Client: The target is a histidine phosphatase family protein from Bacillales: MDKIFLLRHGMRLDLEDETYWRHYARRPDDTPLSANGIKQALETAEFIKDEGIKHIFASPFFRTLQTANIIAEKLDLKVNIEYGFMEQLAEIWFSAFPEIITQEEAFEIFSNINKDYKSFVMPKFPENISKVDVFERVGKTLEHVFEHYDEPVLIVGHGASVWETTRNLWEKGRATEYPPEEYNQKMCALHKFTFQDGKWELVKSTTDHLSYIDTWS

The starting nanobody, numbered sequentially like the target, is: QVQLVESGGGLVQPGGSLRLSCAASGFISDRRVLGWYRQAPGKQRELVARFIGGGRTEYADSVKGRFTISGDNAKNTVYLQMNSLKPEDTAVYYCNAQLYDYRRPEEVDNYWGQGTQVTVSS

Here is the predicted structure of the unmutated complex.
Amino acid sequence: MDKIFLLRHGMRLDLEDETYWRHYARRPDDTPLSANGIKQALETAEFIKDEGIKHIFASPFFRTLQTANIIAEKLDLKVNIEYGFMEQLAEIWFSAFPEIITQEEAFEIFSNINKDYKSFVMPKFPENISKVDVFERVGKTLEHVFEHYDEPVLIVGHGASVWETTRNLWEKGRATEYPPEEYNQKMCALHKFTFQDGKWELVKSTTDHLSYIDTWS
Amino acid sequence: QVQLVESGGGLVQPGGSLRLSCAASGFISDRRVLGWYRQAPGKQRELVARFIGGGRTEYADSVKGRFTISGDNAKNTVYLQMNSLKPEDTAVYYCNAQLYDYRRPEEVDNYWGQGTQVTVSS
Repeated sequence: MDKIFLLRHGMRLDLEDETYWRHYARRPDDTPLSANGIKQALETAEFIKDEGIKHIFASPFFRTLQTANIIAEKLDLKVNIEYGFMEQLAEIWFSAFPEIITQEEAFEIFSNINKDYKSFVMPKFPENISKVDVFERVGKTLEHVFEHYDEPVLIVGHGASVWETTRNLWEKGRATEYPPEEYNQKMCALHKFTFQDGKWELVKSTTDHLSYIDTWS
Repeated sequence: QVQLVESGGGLVQPGGSLRLSCAASGFISDRRVLGWYRQAPGKQRELVARFIGGGRTEYADSVKGRFTISGDNAKNTVYLQMNSLKPEDTAVYYCNAQLYDYRRPEEVDNYWGQGTQVTVSS
């Protein structure tokens, strides 16, 4: 494998319409995309359609599946639901392992879920507030991806899980140095890595494809 | 950076009520914990109430059923409704904001207001 894309999910409904979400949410921790988030996912799909992506992995949260499925429809691909790419599961953010969309519900709601894929990693709850637990589980998840897939991949995750996946890629063939400071942390920011001389190089970290840029990150 | 300004403190009789407000400026993180702490003379600062993830709230045992934290992140405002006030509630009340960077979640940016005095006296 010589090319990998990391994508943070699009803009969240709960941040744009907090009052509505707080009063009506069935699963408070499983916010969907806002209208702006959907637009971001569509713009991302158009931006990467010719990159030769052959496999899509997504965190099981509604917002990450929504983002991934929009892209999968454009690329005529399926989405592999992979729990190893979940957000950090610290007690400060969640009271328990979060209640999220079930796989059965995802198969009914989303057109492009790969029903044959079985998640490799199941995260524990709680995870430490430090980044160690997330770094380790996304690292194991990446090893599984590299063992079974040789074609370019897209991974759709969250703020912490995309960052720790970036660190795992960057650290390969290097000391434990942090990636370049140009890392774009915005929702629906796209990160392109290419494998060069035994190392993953971050060749793009961008929101230039987006018409809407969030102010929460 | 982030500034927090409390208001609504004052002198009240036992059994009375007060509503504290905290106005925040410069607040931009989607990873935040907002809350109220208090410090009585000669005592350590203690948690009163805070928002934690998943829409949950956490209260000190001494205030459960009497105090209610509320707020609106879109308006950068946090409230503390204090009912059935007791002399033991006399303290300086501080608004607190903890902002987390998902890239360095073990490093928290901790912001405190200047405090507002609450005095419960007959």

Consultant: Every structure and change in binding here is computed, not measured.

Client: Should I expect D101->N to boost binding?

Consultant: No, expect a large decline. This CDR3 residue trades a glancing contact with target Q185 for a backbone hydrogen bond to target K131, while binder D30 loses its backbone bond to target W216. The aspartate may help shape the loop.

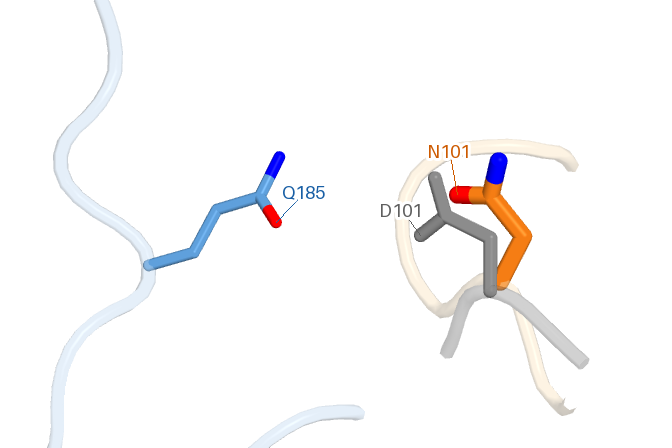
D101->N near target Q185, with the old side chain gray, the new one orange and target residues blue. Throughout, dashed lines are the polar contacts of just the one model drawn; a bond that most other predictions lack is treated as absent in the text.

Client: Do D30->E and E58->D strengthen the binder's hold?

Consultant: Yes, predicted binding strengthens, making this the running best. In CDR1, E30 keeps the salt bridges to target R8 and R12 and the backbone bond to W216, and its longer side chain now rests against that tryptophan. Position 58 makes no lasting contact either way, so E30 is the likelier cause, though neither edit appears alone.

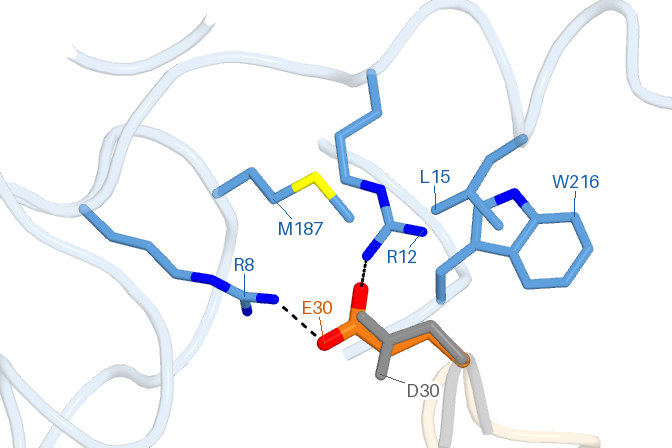
D30->E with target R8, R12 and W216.

Client: Tell me whether R31->H leaves binding better or worse than the running best.

Consultant: Far worse, by prediction. In CDR1, R31 forms a salt bridge with target E87 and a hydrogen bond with Q88, and lies against W93. Histidine, shorter and mostly uncharged, keeps only the W93 contact.

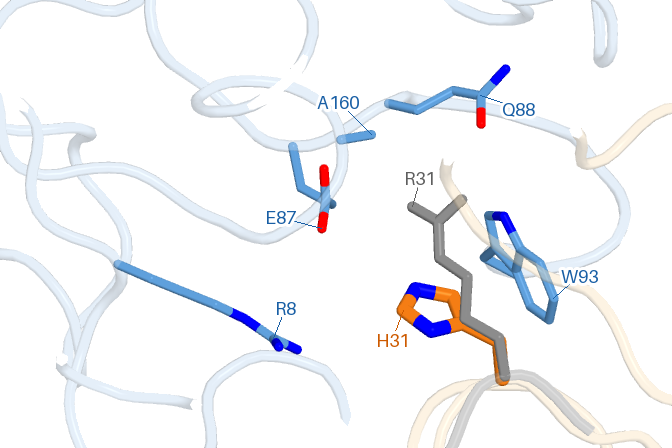
R31->H with target E87, Q88 and W93.

Client: If G55->R were made, would binding suffer?

Consultant: No, predicted binding improves, and this becomes the running best. The CDR2 glycine has no stable contact, whereas arginine reaches target D29 for a salt bridge, apparently outweighing the nearby positive charge of target R12. Binder E30 also gains a hydrogen bond to target S217.

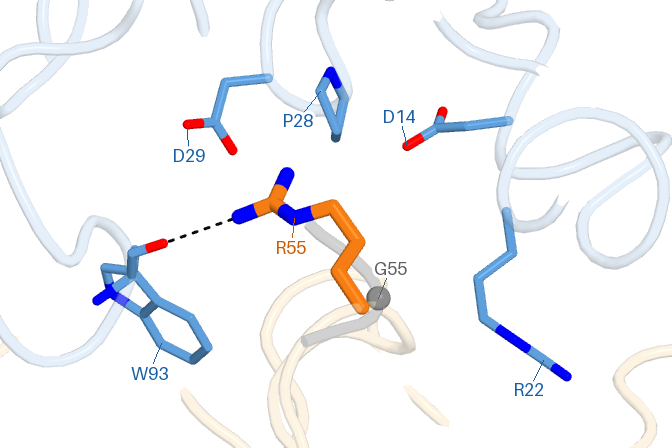
G55->R with target D14, P28 and D29.

Client: Is I52->L likely to boost binding?

Consultant: No, expect a decline. The CDR2 isoleucine sits against target W93, but leucine only grazes target I92, and binder R55 loses its salt bridge. With size unchanged, the branching probably matters.

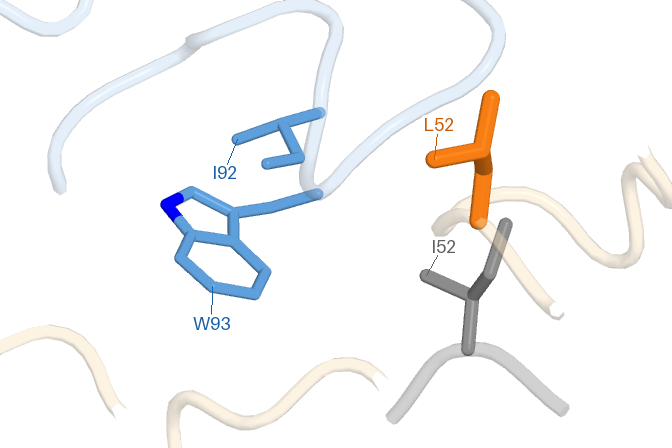
I52->L with target I92 and W93.

Client: Do E30->W, V33->P, R56->N and Y102->T strengthen the hold?

Consultant: No, predicted binding is much weaker, with no reliable pose to inspect. The edits remove the acid facing target R8, a valine against W93, an arginine bonded to the backbone of E91 and I92, and a CDR3 ring lying on G159, A160 and W163. Any of these could contribute.

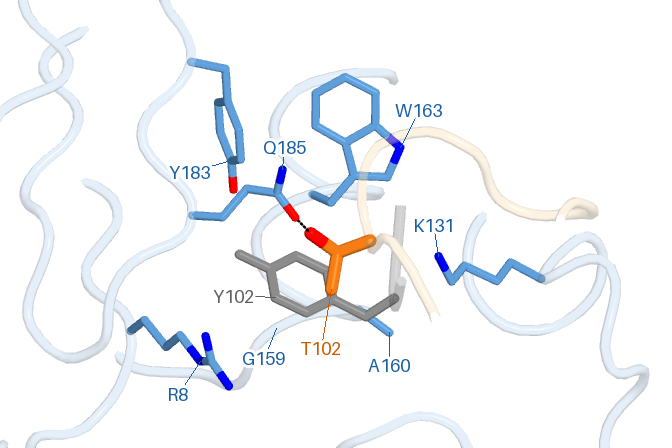
Y102->T with target G159, A160, W163 and Q185.

Client: Do F27->I, R31->Q, D101->G and Y102->F leave binding better or worse?

Consultant: Much worse, as modelled. I27 gives up the contacts with target W216 and S217, and Q31 those with E87 and Q88. G101 bonds through its backbone to target K131. F102 keeps most of the ring's packing but lacks the hydroxyl, and the bond to target Q185's backbone disappears. The blame cannot be divided.

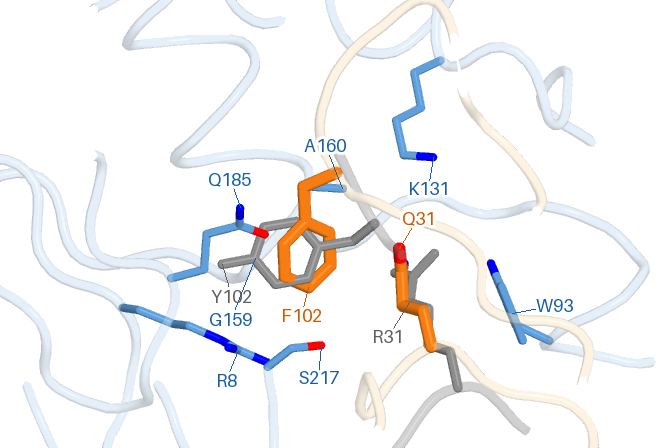
Y102->F and R31->Q with target W93, G159 and Q185.

Client: Would binding suffer with R31->E, G53->K, Y100->I and R103->S?

Consultant: Yes, predicted binding suffers badly, and the pose shifts. E31 takes over E30's salt bridge to target R8, and K53 lands on target W216. In CDR3, I100 keeps target W93 but loses I92, while S103 merely brushes W163, where arginine also engages K131, Y183 and Q185. The new contacts apparently fail to compensate.

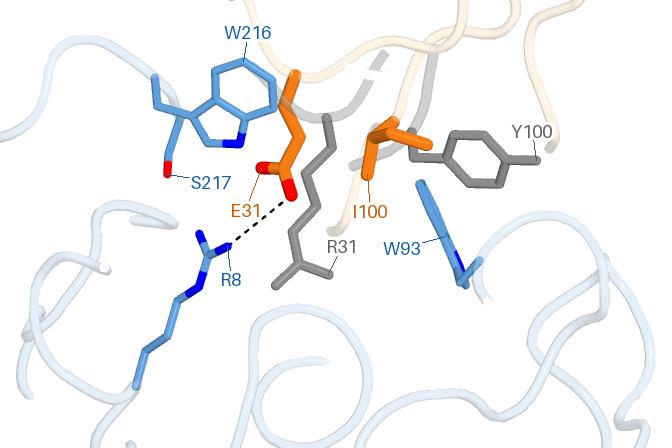
R31->E and Y100->I with target R8, W93 and W216, the old binder laid onto the new pose.

Client: Should I expect a boost from E30->D and E106->D?

Consultant: No, a decline is likely. D30 bridges to target R8 and R12 but loses L15 and the bond to S217. In CDR3, either acid at 106 touches target S130. Together with the second round, this suggests that glutamate's reach helps at 30.

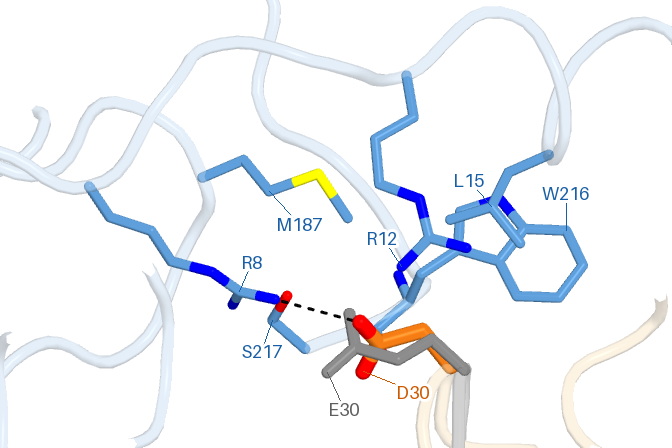
E30->D with target R8, R12, L15 and S217.

Client: Do F27->L, R31->S, D101->P and Y102->H strengthen binding?

Consultant: No, it is predicted to weaken sharply. L27 only skims the target's C-terminal tail, S31 loses target E87 and Q88, and P101 grazes K131. The smaller H102 ring keeps G159 and gains a backbone bond to K131, but leaves R8, A160, W163 and Q185. Several losses probably add up.

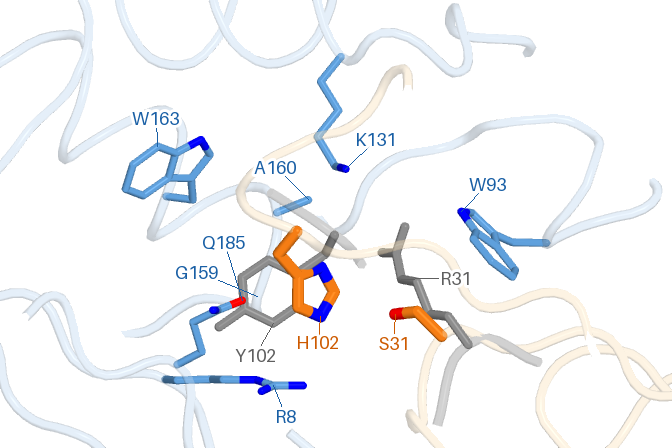
Y102->H and R31->S with target W93, G159 and W163.

Client: Tell me whether R31->E with R103->K binds better or worse.

Consultant: Worse, the predictions say. E31 puts a negative charge beside target E87, replacing attraction with likely repulsion. K103 keeps target W163 and a hydrogen bond to Q185 but loses Y183 and K131, and neighbouring binder Y102 lets go of Q185.

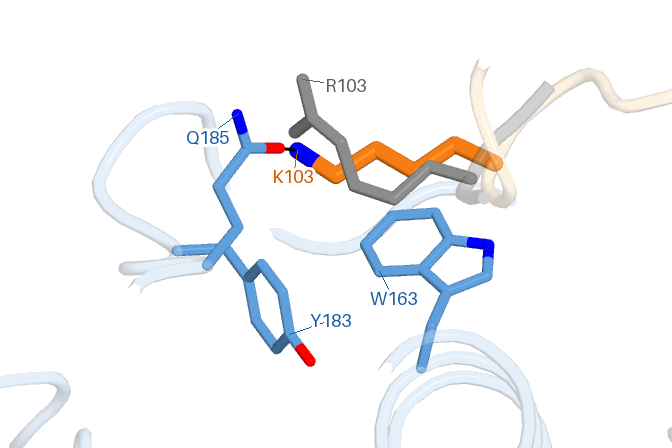
R103->K with target W163, Y183 and Q185.

Client: If R31->A were made, would binding suffer?

Consultant: Yes, it is predicted to suffer. Alanine still touches target W93 but cannot reach E87 or Q88. Like histidine, it points to the value of arginine's polar contacts, though the contacts do not clearly explain why histidine costs more.

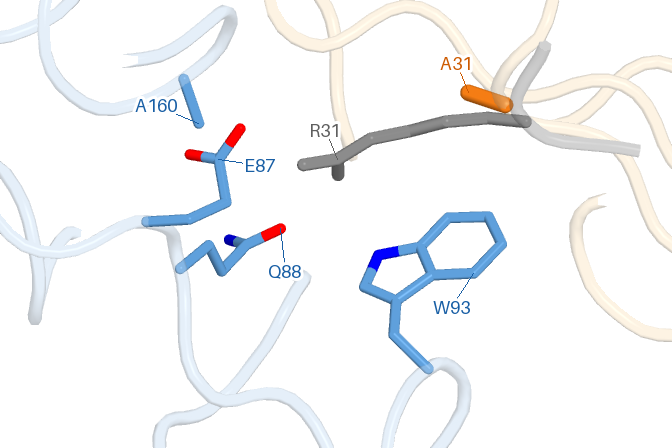
R31->A with target E87, Q88 and W93.

Client: Should E30->N, R31->Y, R55->S and R103->E boost binding?

Consultant: No, expect a steep decline, and no trustworthy pose emerges. The edits remove the charges that pair with target R8, E87 and D29, and reverse the one beside W163. Losing so many anchors together is a plausible cause.

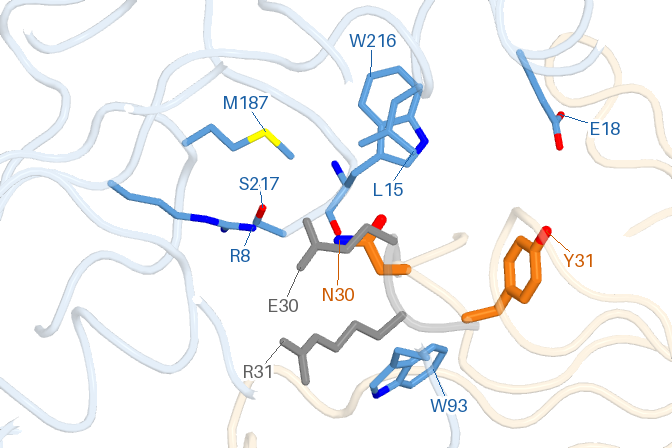
E30->N and R31->Y with target R8, W93 and W216, the variant laid onto the earlier design's pose.

Client: Do F27->S, I28->L, S29->R and E106->D strengthen the hold?

Consultant: Yes, predicted binding strengthens, giving a new running best. The contacts offer little explanation. S27 gives up packing on target W216 and S217, positions 28 and 29 still only brush the tail, and D106 leaves target S130. Binder R55 does gain contact with target P28, but no single edit can take the credit.

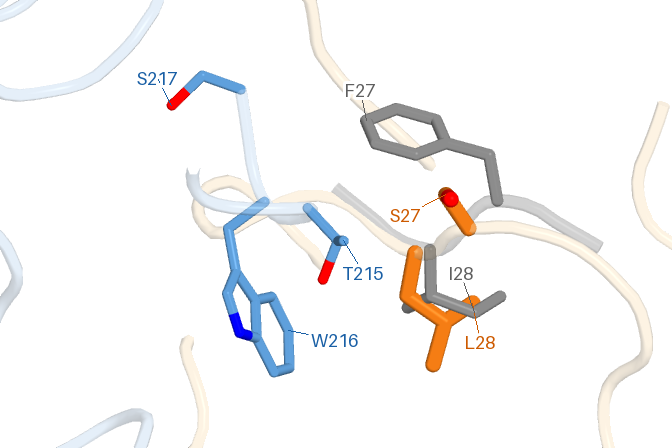
F27->S and I28->L with target T215, W216 and S217.

Client: Do L28->Y, R32->K, F51->R and P105->L leave binding better or worse?

Consultant: Far worse, as computed. Y28 stays peripheral, and K32 loses arginine's packing on target W216. R51 pairs with target E18 but sits near the positive R22. L105 moves from target S130 and K131 to E164, and losing proline may loosen CDR3.

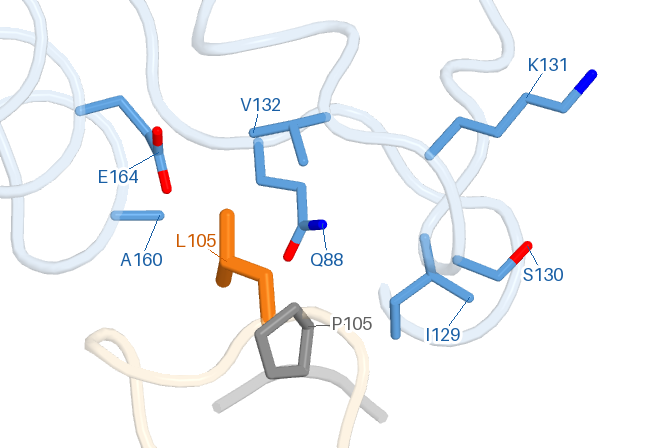
P105->L with target S130, K131 and E164.

Client: Which design is best overall?

Consultant: The one carrying F27->S, I28->L, S29->R, D30->E, G55->R, E58->D and E106->D. It is predicted to bind far better than the start, with a confidently modelled interface: QVQLVESGGGLVQPGGSLRLSCAASGSLRERRVLGWYRQAPGKQRELVARFIGGRRTDYADSVKGRFTISGDNAKNTVYLQMNSLKPEDTAVYYCNAQLYDYRRPDEVDNYWGQGTQVTVSS

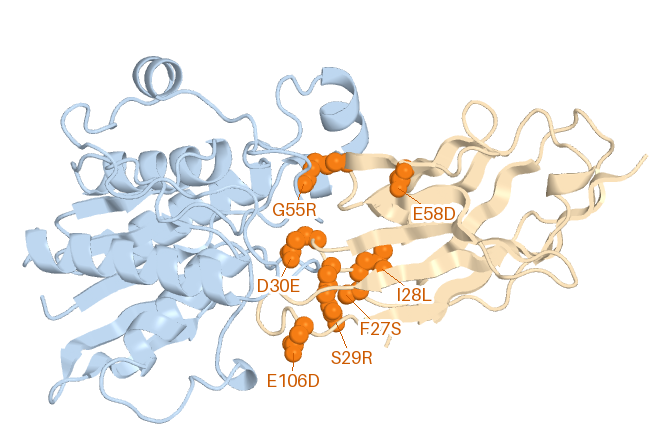
The final complex, with the target pale blue, the binder pale orange and side chains differing from the start as orange spheres.

Client: What does this target want from a binder?

Consultant: The predictions favor well-placed charges: an acid at binder position 30, preferably glutamate, for target R8; arginine at 31 for target E87 and Q88; and arginine at 55 for target D14 and D29.

They also favor close packing around the target's tryptophans. Binder V33, I52 and Y100 cover W93, R32 rests on W216, and Y102 and R103 lie against W163 while hydrogen bonding to Q185. Among these, only I52 is tested alone. Binder positions 27 to 29 appear more tolerant.

They argue against replacing binder R31, putting leucine at 52, changing D101 to asparagine despite its scant contact, or altering several anchors at once.